Mutations in a minibinder against a thioredoxin

The target was thioredoxin from Candidatus Hepatoplasma crinochetorum.

Target sequence: MVNEFDENKLKKIIGEKKIIIIDFFATWCGPCQMFGPVFEKFSTEYEKKEIIFAKVDVDKYTDFSADQGVTSIPTIVAYKDGKEFLRFTGFRSLENLKKDFKTLL

Starting 71-residue binder: GKRIRTVKVSKASPNRVVLDGKKYRYYLVNGREVDGKEVWDAYLIDENGNRTPVIVIVEDEEDSSNLTIIQ

Modelled complex:
């Protein structure tokens, strides 16, 4: 499932050993609206792994989003041990999303 | 009529721009390449949350980006 954490919780989780994958979005953004369900379905396929899936509304968490270098949406950023290891912008089909992460999860 | 403005933004403070003395946030959507340039749909978001649709052409430099904003 995809979680919506506040900024302080996000900063804490990013520093942990588990992988966290974040969808940065806005409610008015058409491609973001299309991607949300794809990201939710992707998260259910990794339910048994120690992977945290989150989404961040850039209008609610403007400073956090900017600190992560997010200027375009939707943007996916994945972190492990406080380090970003994957980033992409724009809609991805479930199949392409799986391909992007195939060797990294 | 359309308004066209060019502004340089620091990569150290992304998502922020000052146009005609007013501060805006912006988010780039639906990026594409046109004649070797990055072209984006975007919204300028003022301090009250009002969104204005624009087209943004992005030209990256080492420490900054040049934005051409078409409103």
């Amino acid at each position: 499932m995809v979680n919506e954490f506040d900024e302080n919780k996000l900063k804490k989780i990013i520093g942990e050993k588990k992988i966290i994958i974040i969808d940065f979005f806005a409610t008015w953004c058409g491609p973001c609206q299309m991607f949300g369900p794809v990201f939710e379905k992707f998260s259910t396929e990794y339910e048994k792994k120690e992977i945290i899936f989150a989404k961040v509304d850039v209008d609610k968490y403007t400073d956090f989003s900017a600190d992560q270098g997010v200027t375009s949406i939707p943007t996916i950023v994945a972190y492990k041990d406080g380090k970003e290891f994957l980033r992409f912008t724009g809609f991805r089909s479930l199949e392409n999303l799986k391909k992007d992460f195939k060797t990294l999860l | 009529g359309k308004r066209i403005r060019t502004v340089k933004v620091s990569k150290a403070s992304p998502n922020r721009v000052v146009l005609d003395g007013k501060k805006y946030r912006y988010y780039l959507v639906n990026g594409r390449e046109v004649d070797g340039k990055e072209v984006w749909d975007a919204y300028l978001i003022d301090e009250n949350g009002n969104r204005t649709p624009v087209i943004v052409i992005v030209e990256d430099e080492e420490d900054s980006s040049n934005l051409t904003i078409i409103q």

All structures and outcomes here were computed, and none was measured at the bench.

L28T+Y43Q was computed to be strongly unfavorable against the starting design. On binder strand 3, L28 had formed backbone hydrogen bonds with target T71 and I73 and rested against S72, while Y43 on strand 4 had touched target W28. The variant had no reliable bound structure, possibly because both replacements offered less nonpolar surface.

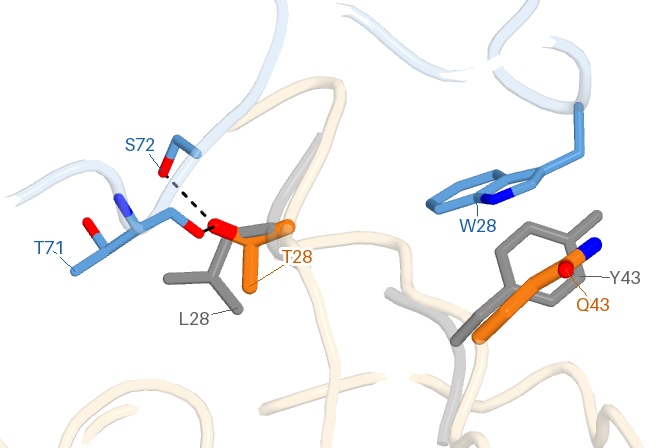
L28T+Y43Q near target W28, T71 and S72, with old side chains in gray, new ones in orange and target residues in blue. Only one of the repeated predictions is pictured each time, with dashes for its possible hydrogen bonds; the description keeps to bonds found in a majority of the models.

N15Q+Y27K scored far below the starting design. Binder loop residue N15 had touched target T71. Binder Y27, on strand 3, had lain against target W28, V58 and I73 and hydrogen-bonded to the V58 backbone. No dependable complex emerged; a charged lysine probably suited that hydrophobic patch poorly.

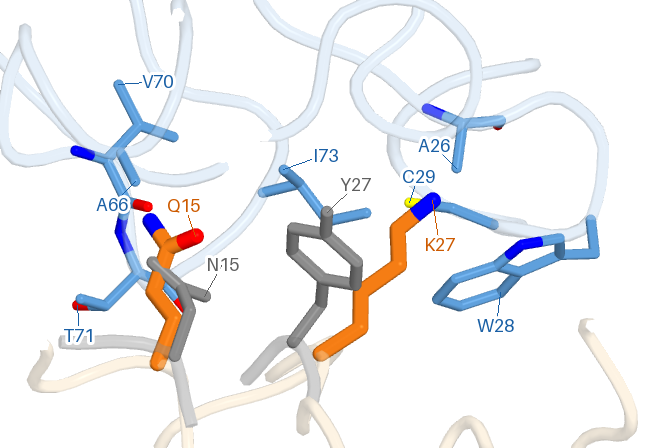
N15Q+Y27K laid onto the earlier design's pose, near target W28, T71 and I73.

For Y27S+V29T, the predicted effect was strongly negative. Serine removed the binder's ring from the same patch, and threonine put a hydroxyl where binder V29 had met target C29 and P31. The binding mode became uncertain, plausibly because both sites favored nonpolar partners.

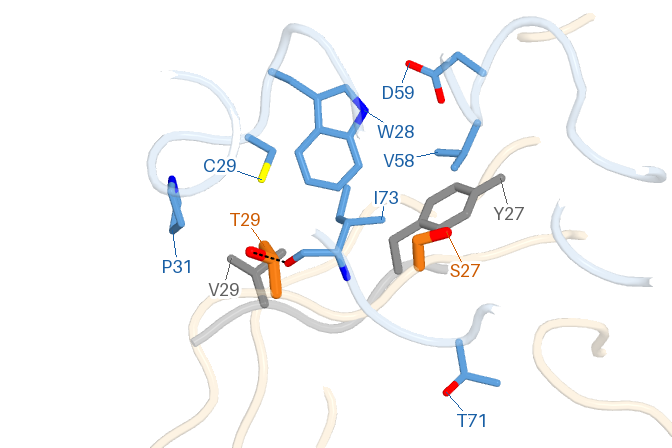
Y27S+V29T near target W28, C29, P31, V58 and I73.

Y27E+Y43E was computed to be highly unfavorable. Both binder tyrosines had contacted target W28, and the variant could not be placed with confidence. Carboxylates are costly to strip of water, which likely made them poor substitutes beside an indole ring.

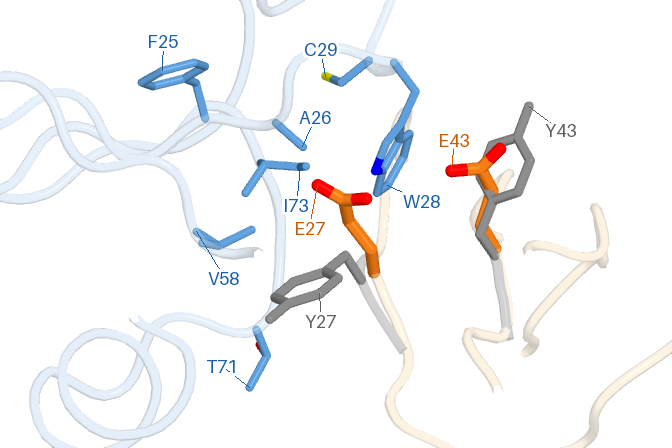
Y27E+Y43E laid onto the earlier design's pose, near target W28, V58 and I73.

R5Y scored about level with the starting design, which remained the current lead. Neither arginine nor tyrosine at this position on binder strand 1 made lasting contact with the target, consistent with a site outside the interface.

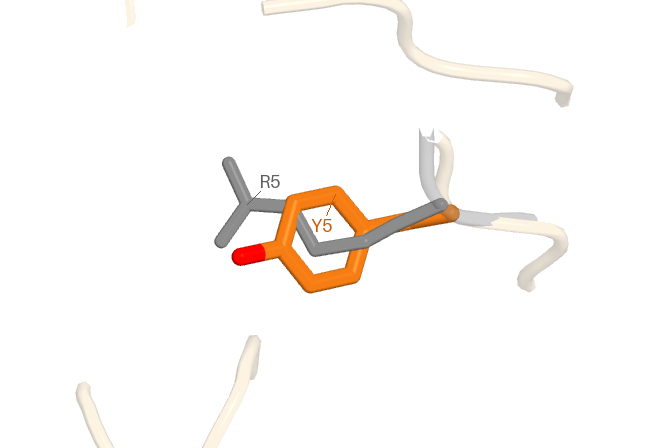
R5Y, with no target residue close enough to be drawn.

The predicted effect of Y26F+Y27L+R51A was sharply negative. Binder Y26 had only grazed target T71, but Y27 had occupied the hydrophobic patch and R51, on strand 5, had leaned on target W28. No reliable complex was found. Leucine preserved nonpolar character, so shape may also have mattered, as may the loss of the long arginine.

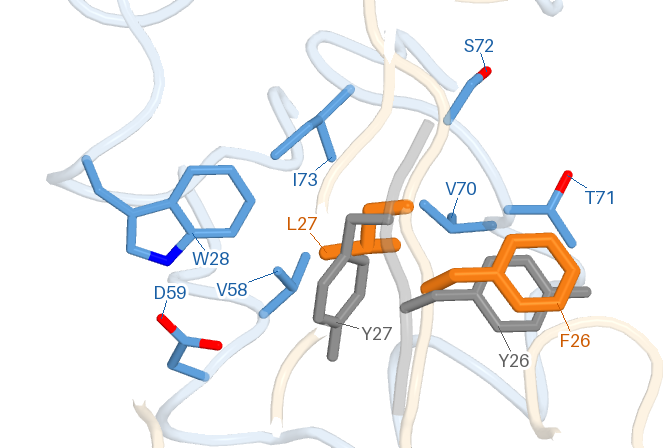
Y26F+Y27L near target W28, V58, T71 and I73.

N15D+Y27A+I45Q scored well below the current lead. Binder N15 had contacted target T71, and I45 on strand 4 had brushed target W28 and D59. The variant's position on the target was unresolved. Cutting binder Y27 back to a methyl group was a likely cause, though the other mutations may have contributed.

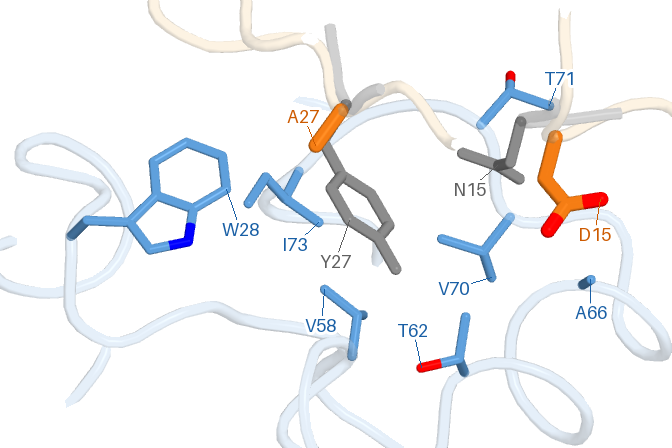
N15D+Y27A near target W28, V58, T71 and I73.

S13R+V17L+V34I was computed to be favorable and became the current lead. Binder position 13 lay in a loop, 17 on strand 2 and 34 on strand 3. None touched the target consistently before or after, so the contacts did not explain the gain.

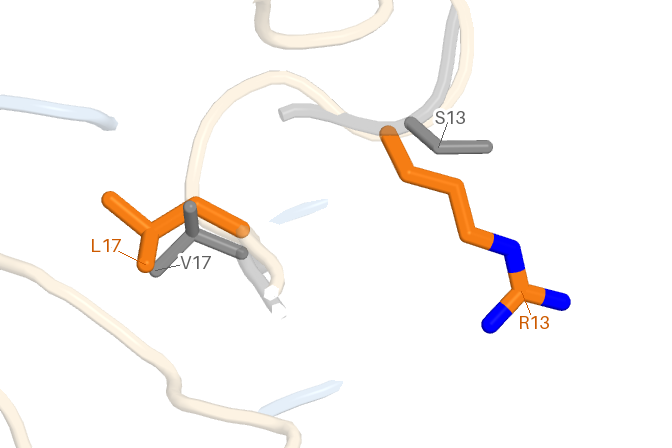
S13R+V17L, with no target residue close enough to be drawn.

N30Q scored above the current lead and was carried forward. At this strand 3 position, glutamine only skimmed target P31, as asparagine had. Elsewhere, binder Y26 settled against target T71 and binder V29 against target W28. Binder Y27 lost its hydrogen bond to the target V58 backbone, and binder W40 its contact with target S72. The benefit may have come indirectly, through a reseating of the strand.

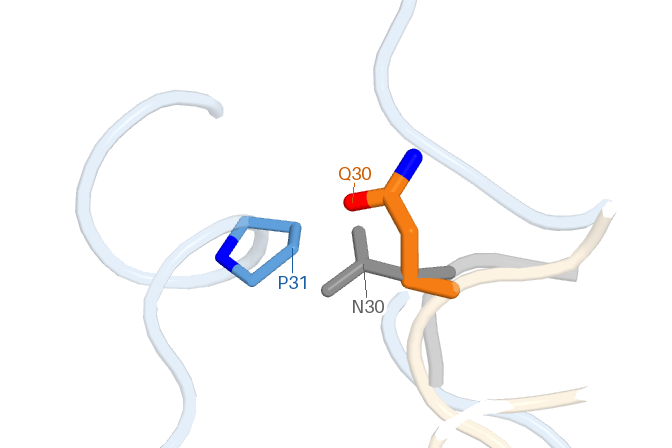
N30Q beside target P31.

R16K+L28W was computed to be strongly unfavorable. On binder strand 2, R16 had formed a salt bridge with target D63, which the shorter lysine scarcely reached. The binder's new tryptophan kept the backbone bonds to target T71 and I73 and the contact with S72, even adding a hydrogen bond to S72 through its backbone. However, binder Y26 lost target T71 and binder V29 lost target W28, suggesting that the bulky ring, the lost salt bridge or both disturbed the fit.

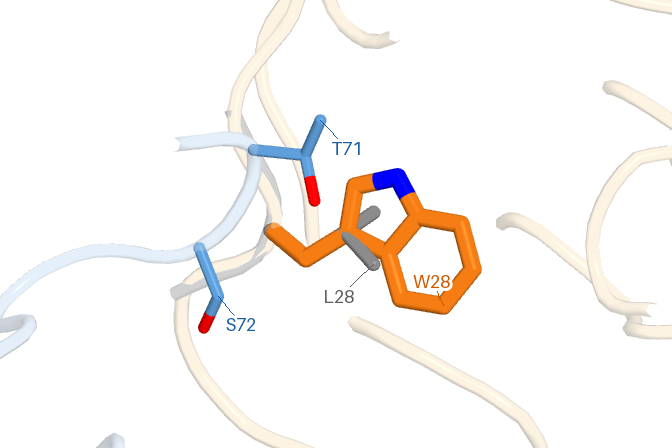
L28W beside target T71 and S72.

For T6R+A12K the predicted effect was positive, making this variant the current lead. Neither binder position, on strand 1 and in a loop respectively, held a target contact before or after. Binder R13, however, came to rest against target D63, and binder R16 gained a hydrogen bond to the target T62 backbone. The mutations may have repositioned the loop, or their positive charge may have complemented the acidic target helix.

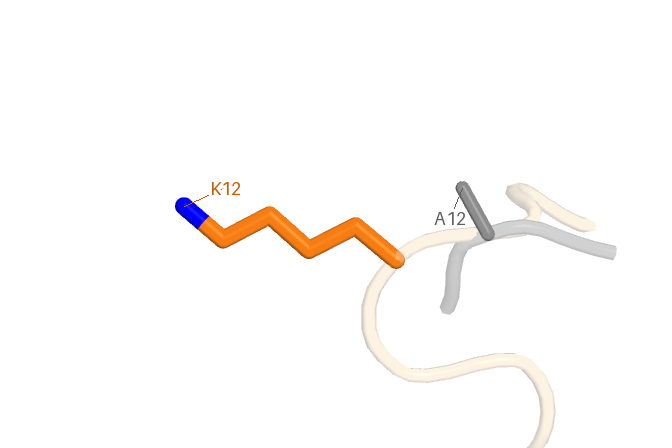
A12K, with no target residue close enough to be drawn.

N15H+R51V scored far below the current lead. The binder's histidine contacted target A66 where asparagine had contacted T71, while valine still touched target W28. Binder R13 lost its salt bridge to target D63 and its packing against D63 and A66. The larger ring at position 15 may have displaced the loop, although R51V could not be excluded as a cause.

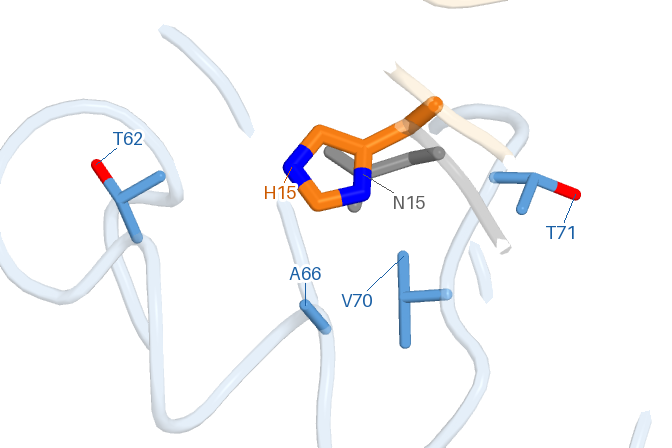
N15H near target T62, A66, V70 and T71.

The predicted effect of Y26F+I45L+R51F was markedly negative. On the binder, leucine 45 met target W28 more fully than isoleucine had, and phenylalanine 51 retained that contact. Phenylalanine 26, however, no longer held target T71, and binder R13 lost its packing on target D63 and A66 and its salt bridge to D67. Extra hydrophobic contact with the tryptophan apparently did not offset these losses.

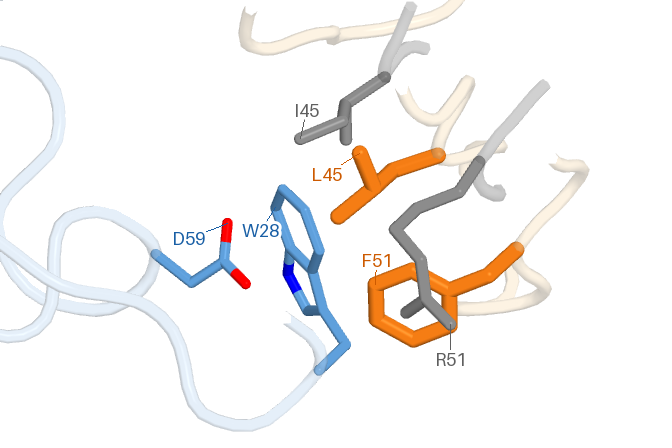
I45L+R51F near target W28 and D59.

Y26H+L28P+V29T was computed to be very unfavorable. In the current lead, binder Y26 had touched target T71, binder L28 had paired with the backbone of target T71 and I73, and binder V29 had met target W28 and P31. No trustworthy complex remained. Proline has no amide hydrogen to donate and probably broke the backbone pairing, while the other mutations added polarity.

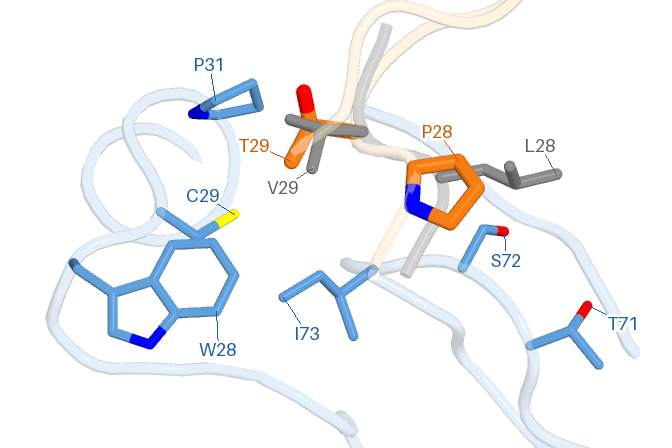
L28P+V29T near target W28, P31, T71, S72 and I73.

R16K+Y26M+R51L scored below the current lead. Here the binder's lysine kept the salt bridge to target D63 but lacked arginine's hydrogen bond to the T62 backbone. Methionine only brushed target T71, and leucine still contacted target W28. Binder R25 gained packing on target D59, while binder P14 lost target G69. Arginine's broad guanidinium group may have been better able to serve two partners at once.

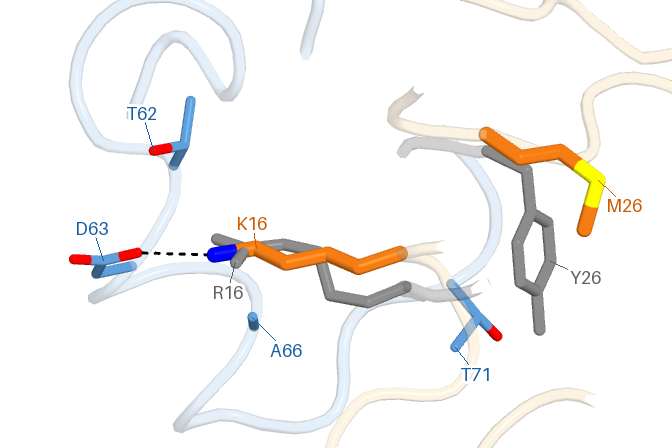
R16K+Y26M near target T62, D63, A66 and T71.

For R13L+Y27F, the predicted effect was strongly negative. Binder R13 had formed salt bridges with target D63 and D67 and lain against D63 and A66, whereas leucine made only glancing contact with A66 and D67. Binder R16 also lost its bond to the target T62 backbone. Phenylalanine preserved the packing on target W28, V58 and I73, so the lost charge seemed the likelier cause, though the missing tyrosine hydroxyl was not tested alone.

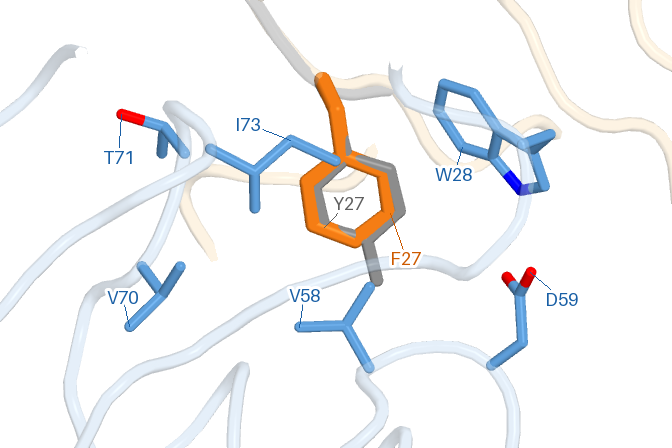
Y27F near target W28, V58 and I73.

The best design overall carried T6R+A12K+S13R+V17L+N30Q+V34I. It scored far above the starting design, and its interface was predicted with confidence.

Final binder: GKRIRRVKVSKKRPNRLVLDGKKYRYYLVQGREIDGKEVWDAYLIDENGNRTPVIVIVEDEEDSSNLTIIQ

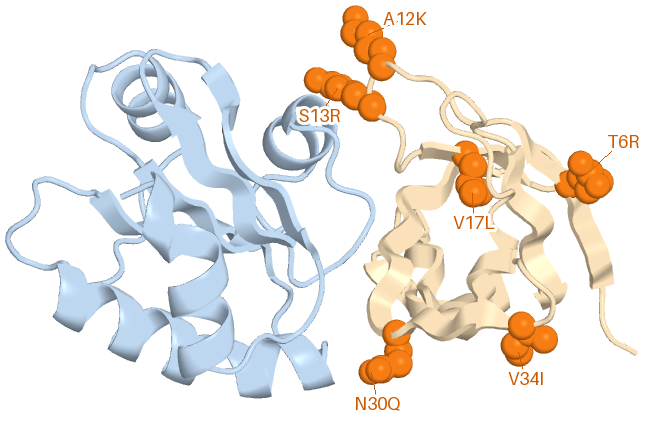
The whole final complex, with the target in pale blue, the binder in pale orange and side chains that differ from the start as orange spheres.

The predictions favored a binder strand paired with the backbone of target T71 and I73, with leucine at binder position 28. Beside it they favored an aromatic ring at 27 against target W28, V58 and I73, and a nonpolar valine at 29 against target W28 and P31. Binder Y43 and R51 added to the cover on target W28, while binder P14, N15 and Y26 gathered around target T71.

The target's acidic residues were best met by binder arginines: R13 for D63 and D67, R16 for D63 and the T62 backbone, and R25 for D59. All the gains came from positions that had little or no target contact when they were mutated.

The predictions disfavored small, charged or aliphatic replacements for binder Y27, proline or tryptophan at 28, polar substitutions at 29 and 43, and replacing N15, Y26 or the arginines at 13, 16 and 51. Because every unfavorable variant combined mutations, these cautions were inferences from combinations, and none was established for a single position.